The target is an ASCH domain-containing protein from Negativicutes.

Target sequence: MMSLNFQAPKHEKLLMARKKNCTVRLGDVRKQYPESSIVWITTGKKYDVKKRLYTAFIDKVRVKKFSELTSADLGHQNPEIDTIEGLRLDFEEIYKRRITLDDIVTVIYFSEVL

Starting binder sequence: QEEEEESESARKLREALKRKAKAQIRQELRPIQNQIERLAAEGGSAEAVRRLEAIRDSAMVSFQYFLQELNKAIDKILKSQ

The predicted pose of the binder on its target:
Amino acid sequence: MMSLNFQAPKHEKLLMARKKNCTVRLGDVRKQYPESSIVWITTGKKYDVKKRLYTAFIDKVRVKKFSELTSADLGHQNPEIDTIEGLRLDFEEIYKRRITLDDIVTVIYFSEVL
Amino acid sequence: QEEEEESESARKLREALKRKAKAQIRQELRPIQNQIERLAAEGGSAEAVRRLEAIRDSAMVSFQYFLQELNKAIDKILKSQ
Repeated sequence: MMSLNFQAPKHEKLLMARKKNCTVRLGDVRKQYPESSIVWITTGKKYDVKKRLYTAFIDKVRVKKFSELTSADLGHQNPEIDTIEGLRLDFEEIYKRRITLDDIVTVIYFSEVL
Repeated sequence: QEEEEESESARKLREALKRKAKAQIRQELRPIQNQIERLAAEGGSAEAVRRLEAIRDSAMVSFQYFLQELNKAIDKILKSQ
């Protein structure tokens, strides 16, 4: 069974509170996280042992331009980052490259099942 | 098929099937998960817990396969309209 992992420690608090039910990933990653699949929600840095939080159902997967992110996408992804520009800056920090509004992202909605 | 090209009726059908699938997963697997949690809380052997977890994980894989096949069938029906 596949995992949807979150590396930043700040995400674990939001995930455990069930306040984060969306993630935005750079690129087209639909093949890795197909809609209607079941995944472990995990936390941990790239080379660390991952902590399993809960199992989730992938409710919706959409590929769009960064500029096409909606306020719903942003709020469900991280309610503390409520602007496209705020998320773009966050992505530049995470990915260590320039991120533009024309970059392709995958928006993944999920919900706890166990 | 391209979900951006789906009609409103097709979208509602898929949403209803996802809700039903999630409810069925919870209904069938919650008892196994409760057994895992109870055995772990009572100090049961790690090996027994791992066996129950393997059963749960296998059932989840079966649900995932079934959902993939169901979505393929829905795609075919909607294309034939």

All structures and outcomes here come from computation, so better and worse describe a predicted interface, never a measured affinity.

Round 1 tries M60A on the starting binder, the initial baseline. M60, in helix 2, lies against the target's M1, I38, T55 and L114. It would seem from the prediction that M60A leaves affinity for the target lower. Alanine reaches only I38, which suggests that methionine's long, flexible side chain is needed to cover this largely hydrophobic patch. M60 stays.

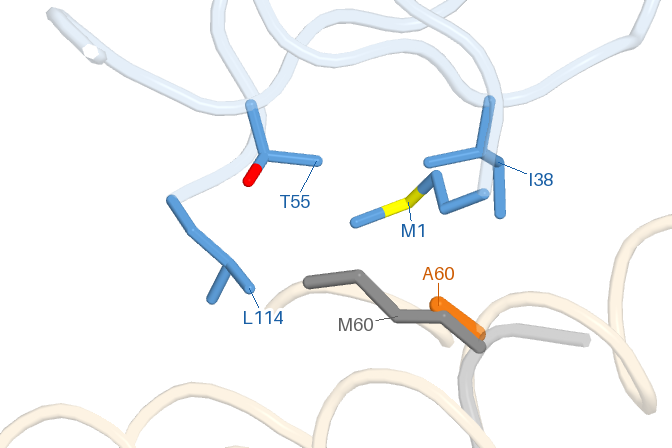
M60A beside the target's M1, I38, T55 and L114, with the old side chain gray, the new one orange and target residues blue. Only one of the repeated predictions is pictured each time, with dashes for its possible hydrogen bonds; the discussion ignores those that don't recur across predictions.

Round 2 combines Q64S and A73D, both in helix 2. Q64 touches the target's S37 and hydrogen-bonds to the backbone of I38, while A73 has no lasting contact. Carrying both, the binder is predicted to bind better than the baseline. Serine keeps the hydrogen bond and settles against I38, and D73 stays off the target. The binder's R26 and Q68 gain contacts, though K18 and K22 lose some. A shorter side chain may make the same bond while letting the helix sit more snugly, but neither substitution is tested alone. Both enter the baseline.

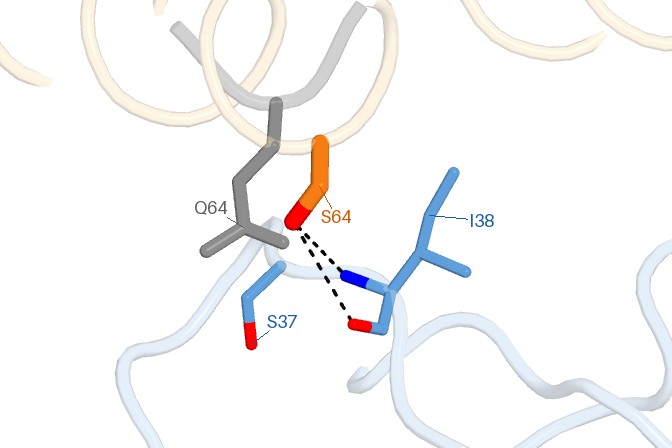
Q64S with the target's S37 and I38.

Round 3 pairs R26S with Q68S. R26, in helix 1, rests on the target's F57 and V113 and hydrogen-bonds to the backbone of E112 and V113; Q68, in helix 2, touches S37. In comparison to the baseline, this binder shows a predicted loss of affinity. S26 merely grazes the target's L114, S68 makes no lasting contact, and the binder's S64 loses its hydrogen bond. Serine is probably too short at one or both sites, and the pair is dropped.

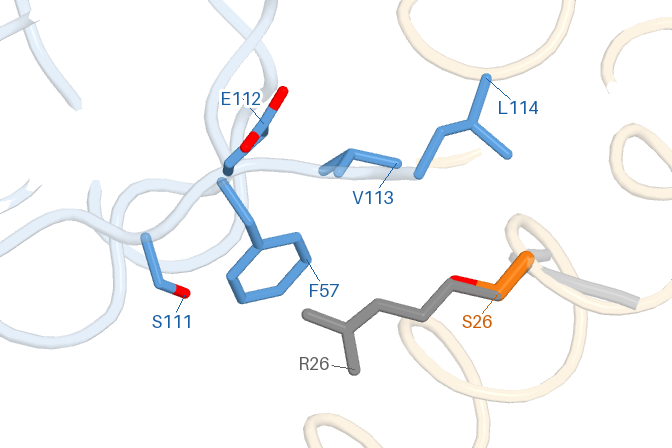
R26S with the target's F57, S111, E112, V113 and L114.

Round 4 tests Q1N in the binder's N-terminal loop, where glutamine has no stable hold on the target. It would seem that Q1N leaves computed affinity where it was. Asparagine makes no lasting contact either, so shortening this amide has little to act on. The baseline is unchanged.

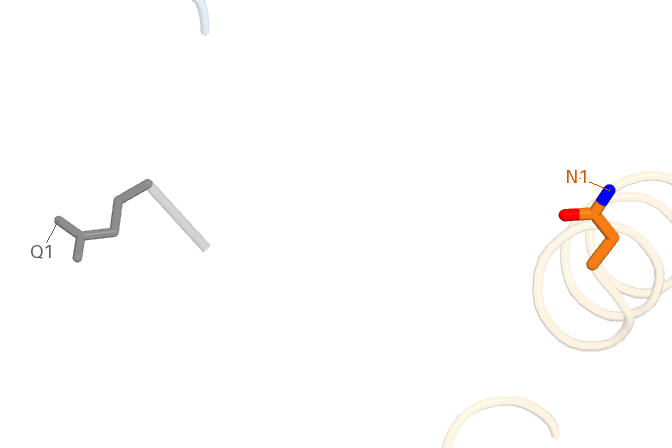
Q1N, with the old binder overlaid on the new pose and no target residue near enough to draw.

Round 5 brings A54Q and N71L into helix 2. A54 has no regular contact with the target, whereas N71 sits against its S36. With these substitutions, the binder is expected to bind far worse than the baseline. Q54 remains out of contact, L71 only brushes S36, and the binder's L67 comes off the target's F57. Leucine may be a poor replacement for an amide beside a polar serine, though A54Q could contribute. Neither is kept.

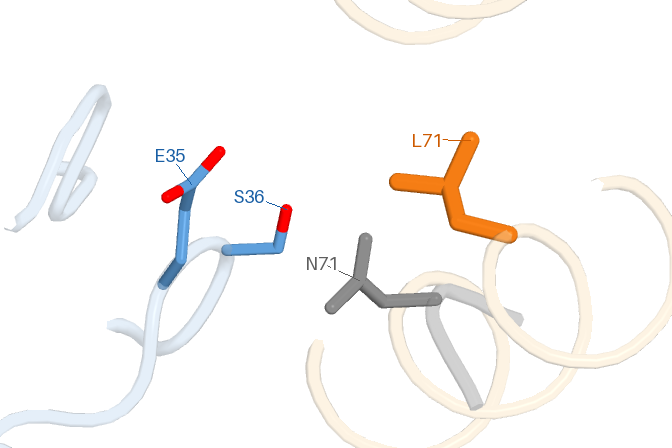
N71L with the target's E35 and S36.

Round 6 makes Q68V alone, replacing the glutamine that touches the target's S37. Compared with the baseline, the binder carrying Q68V shows a gain in modelled affinity. Valine contacts both P34 and S37. The binder's K18 also picks up the target's E35, F57 and D59 backbone, while its I25, R26 and L67 each give up some packing. A compact nonpolar side chain likely fits against the proline ring better than a flexible amide does. V68 joins S64 and D73 in the baseline.

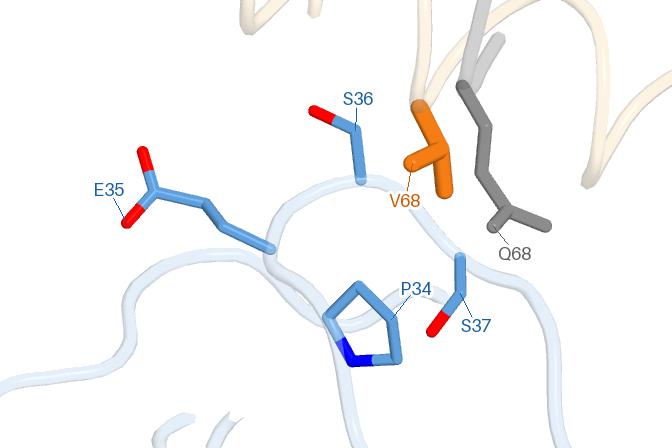
Q68V with the target's P34, E35, S36 and S37.

Round 7 combines Q1L and R26Y. In this baseline Q1 skims the target's V63, and R26 lies on V113 while hydrogen-bonding to the E112 and V113 backbone. The pair appears to leave predicted affinity lower. L1 finds the target's I104, but Y26 only grazes V113 and L114 and makes neither hydrogen bond. Together with round 3, this suggests that bulk cannot replace arginine's reach and hydrogen-bond donors, although both tests include a second change. The baseline stands.

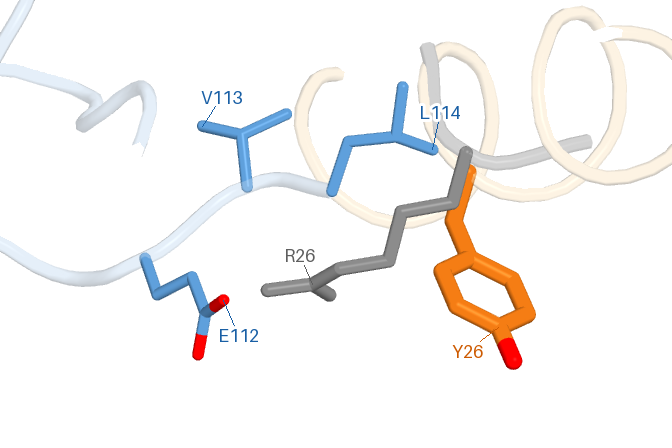
R26Y with the target's E112, V113 and L114.

Round 8 puts M60A and N71L together, replacing the methionine on the target's M1, I38, T55 and L114 and the asparagine on S36. Carrying both, the binder is predicted to bind far worse than the baseline. A60 again retains only I38, L71 hardly reaches S36, and the binder's K18 and K22 shed contacts. New packing by its I25, R26 and D57 evidently does not compensate. Weakening two separate parts of helix 2's contact surface may explain the size of the drop, and both substitutions are discarded.

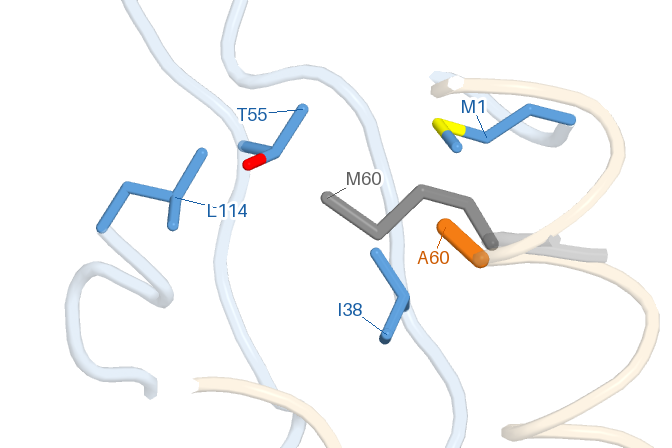
M60A with the target's M1, I38, T55 and L114.

Round 9 tries Q1N with R38E. Q1 just brushes the target's V63, and the binder's R38, in helix 1, has no lasting contact. Relative to the baseline, this binder shows essentially no change in computed affinity. Neither new residue engages the target, which is presumably why even a charge reversal is tolerated. Neither is carried forward.

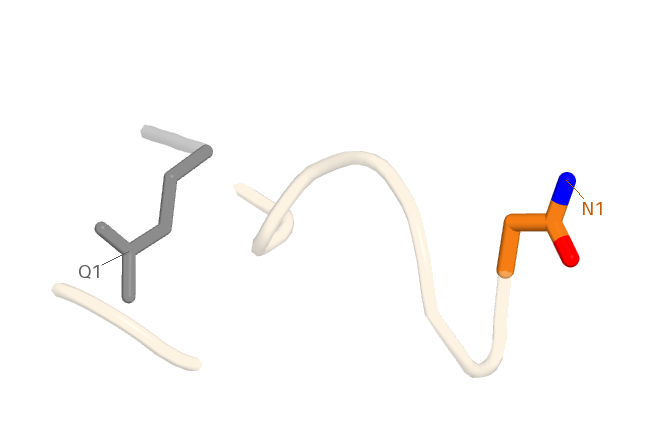
Q1N, with the old binder superposed on the new pose and no target residue close enough to show.

Round 10 pairs Q1N with K76R, changing the glutamine that skims the target's V63 and a helix 2 lysine with no regular target contact. It would seem that the two leave modelled affinity about where it was. N1 grazes the target's R62, and R76 keeps the positive charge without finding a partner across the interface. Little changes chemically, and the baseline remains.

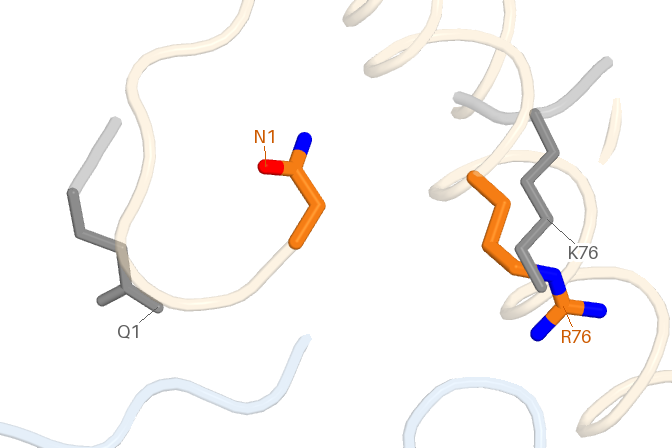
Q1N and K76R, with the old binder overlaid on the new pose and no target residue within drawing range.

Round 11 combines R38E, at a binder position clear of the target, with N71L, at the asparagine resting on the target's S36. This binder is expected to bind far worse than the baseline. E38 stays out of contact, L71 again loosens the contact with S36, and the binder's K18 loses its packing on the target's E35 and F57. R38E looked harmless in round 9, and N71L has now accompanied large drops with different partners, so leucine is the likely cause despite never being tested alone. The pair is dropped.

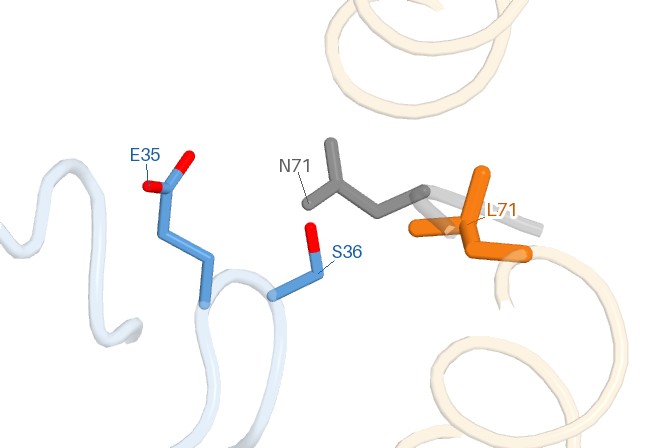
N71L alongside the target's E35 and S36.

Round 12 makes M60S and S64Y. M60 spans the target's M1, I38, T55 and L114, and S64 both touches I38 and hydrogen-bonds to its backbone. In comparison to the baseline, the binder shows a large predicted loss of affinity. S60 keeps only I38. Y64 gives up the hydrogen bond and lies across the target's P34, S36 and S37, while the binder's V68 loses P34 and S37. Its E15 also comes near the target's like-charged E35. The likely picture is an underfilled patch at 60 and a ring at 64 that crowds out the valine. Neither is retained.

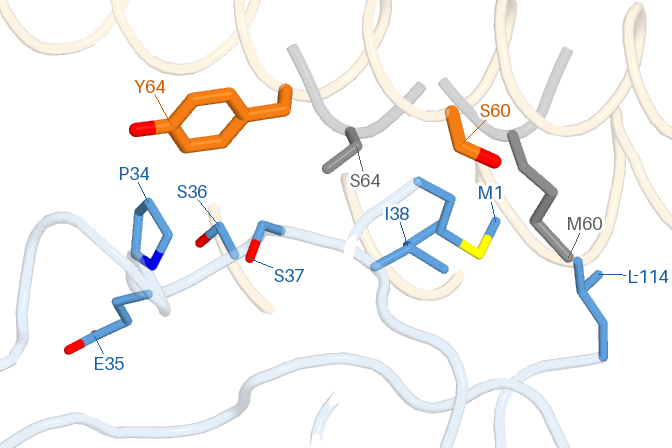
M60S and S64Y with the target's M1, P34, E35, S36, S37, I38 and L114.

Round 13 tests R30W and S64T. R30, in helix 1, lightly touches the target's L114, and S64 sits on I38, bonded to its backbone. These substitutions would seem to leave computed affinity lower. W30 leans on L114, and T64 keeps the hydrogen bond but packs against S37 instead of I38. Meanwhile the binder's Q33 loses the target's L114, and its N71 loses S36. Either the large indole or threonine's extra methyl could be disturbing the neighbors, and this round cannot separate them. The baseline holds.

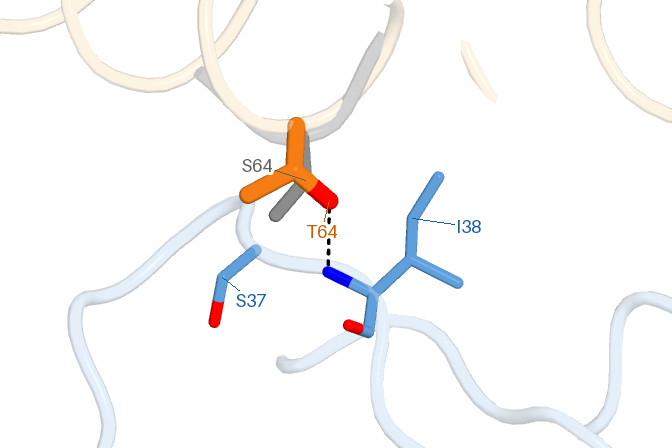
S64T with the target's S37 and I38.

Round 14 is E2G, at an N-terminal loop glutamate with no stable target contact. Carrying E2G, the binder is predicted to bind much like the baseline. Glycine makes no lasting contact either, so the acidic side chain seems dispensable. The substitution is not adopted.

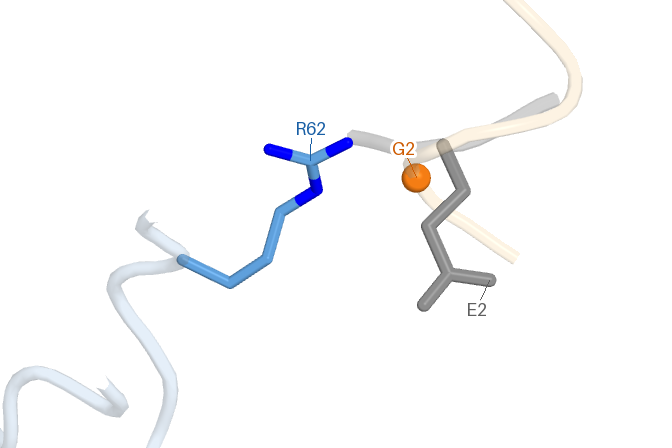
E2G with the target's R62.

Round 15 tries V68E, replacing the valine against the target's P34 and S37. Compared with the baseline, the binder carrying V68E shows a loss of modelled affinity. Glutamate finds no lasting contact, the pose shifts, and the binder's K18 loses its packing on the target's E35 and F57 and its bond to the D59 backbone. A carboxylate probably suits the proline poorly and may be repelled by nearby E35. Valine, the only nonpolar residue tried here, stays.

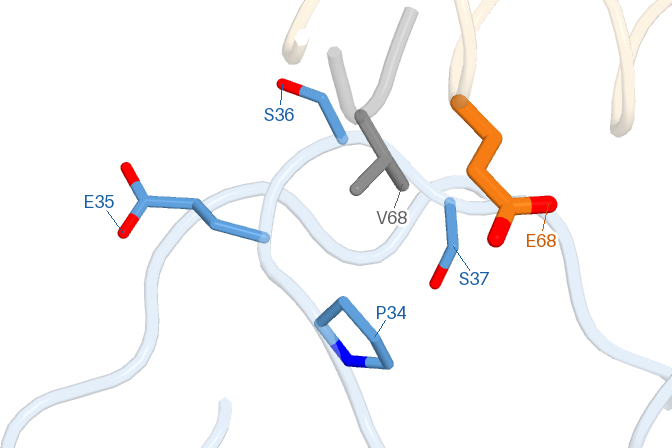
V68E with the target's P34, E35, S36 and S37.

Round 16 makes E6S, at another loop glutamate that does not regularly touch the target. It would seem that E6S leaves predicted affinity where it was. Serine also stays clear, suggesting that this negative charge adds little. The baseline keeps E6.

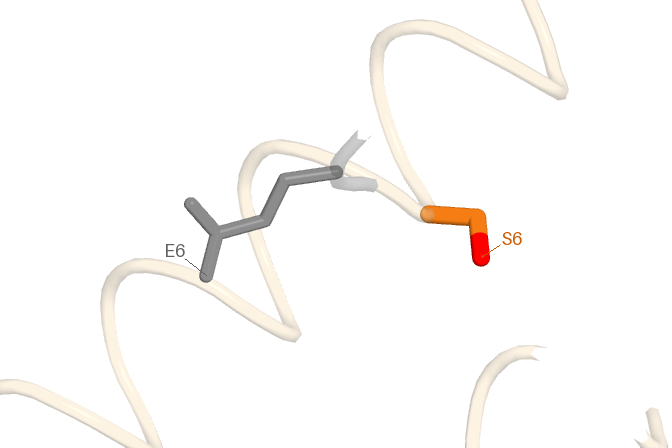
E6S, with the old binder overlaid on the new pose and no target residue near enough to show.

Round 17 pairs Q1N with I36V. Q1 skims the target's V63, and the binder's I36, in helix 1, has no lasting target contact. Carrying both, the binder is expected to bind worse than the baseline. Neither new residue holds onto the target, so the contacts do not explain the drop. Since Q1N has been neutral before, suspicion falls on I36V, perhaps through packing within the binder. Both are left out.

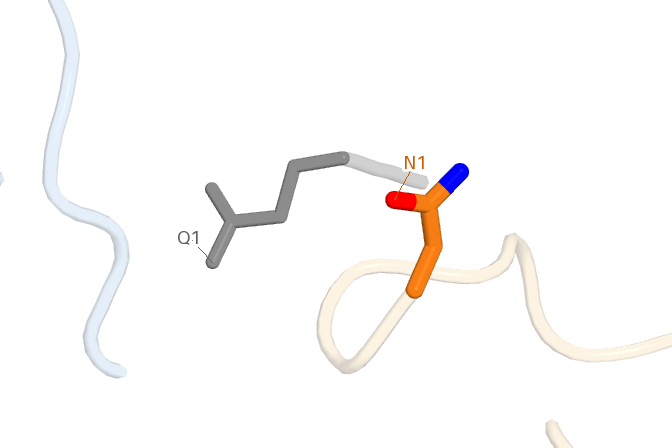
Q1N, with the old binder laid over the new pose and no target residue close enough to draw.

Round 18 tests Q1R, at the same glutamine brushing the target's V63. Against the baseline, the binder carrying Q1R shows no real change in computed affinity. Arginine forms no stable contact, consistent with a loose terminus where an added charge matters little. Q1 stays.

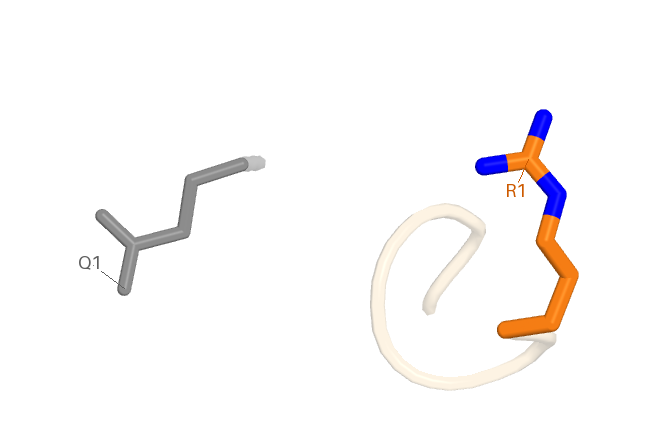
Q1R, with the old binder superposed on the new pose and no target residue within drawing range.

Round 19 combines E6K and R56K. E6 is clear of the target, while R56, in helix 2, lies against the target's W40 and L114, close to the like-charged R52. The pair would seem to leave predicted affinity far lower. K6 makes no lasting contact, and K56 keeps L114 but loses W40. Arginine's flat guanidinium can stack on tryptophan in a way lysine's amine cannot, which may outweigh repulsion from R52. The neutral E6S result also points toward position 56, though reversing the charge at 6 is not tested alone. Neither is kept.

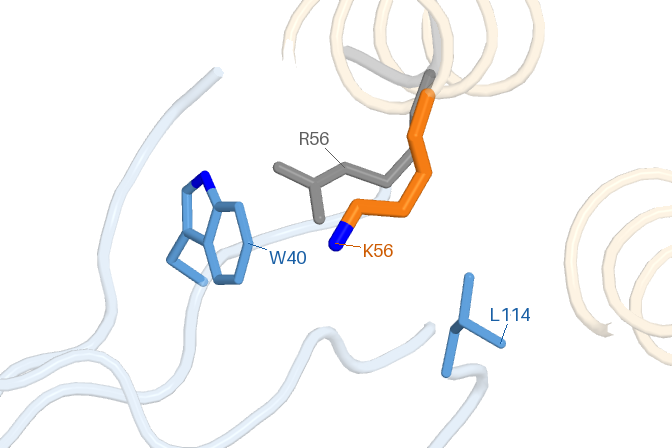
R56K with the target's W40 and L114.

The best design overall is the baseline from round 6, carrying Q64S, Q68V and A73D. It is predicted to bind far better than the starting binder, and its interface is modelled with confidence.

Final binder sequence: QEEEEESESARKLREALKRKAKAQIRQELRPIQNQIERLAAEGGSAEAVRRLEAIRDSAMVSFSYFLVELNKDIDKILKSQ

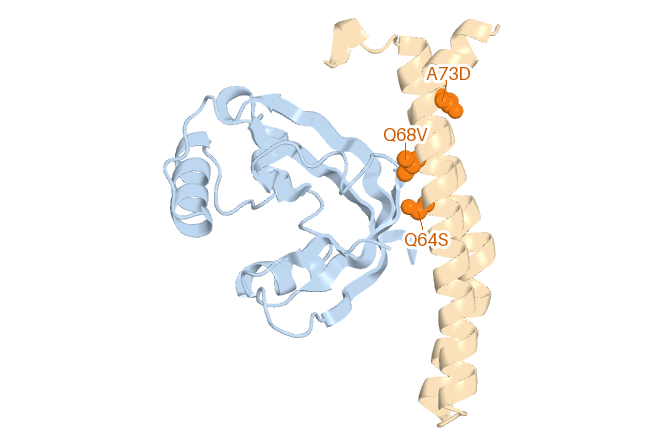
The final complex, with the target pale blue, the binder pale orange and side chains that differ from the start shown as orange spheres.

Against this target, the predictions favor a helix 2 with side chains closely matched to the surface. That means a long hydrophobic methionine at 60 over the target's M1, I38, T55 and L114, and a compact nonpolar valine at 68 against P34 and S37. These two have the most direct support. Evidence from paired substitutions also favors arginine at 56 against the target's W40, a small serine at 64 bonded to the I38 backbone, and asparagine at 71 beside S36.

On helix 1, the predictions favor arginine at 26, reaching the backbone of the target's E112 and V113. The binder's K18 and K22 form salt bridges with the target's E35 and D59, respectively, and its I25, L29 and Q33 together cover the target's I38, V113 and L114. None of those five was varied, so their roles rest on the modelled structure.

The predictions argue against shrinking binder position 60 or putting glutamate at 68. Less directly, they disfavor leucine at 71, larger residues at 64, serine or tyrosine at 26, and lysine at 56. Changes to the binder's N-terminal loop offer no predicted gain, and the round with I36V cautions that even a residue away from the target may matter.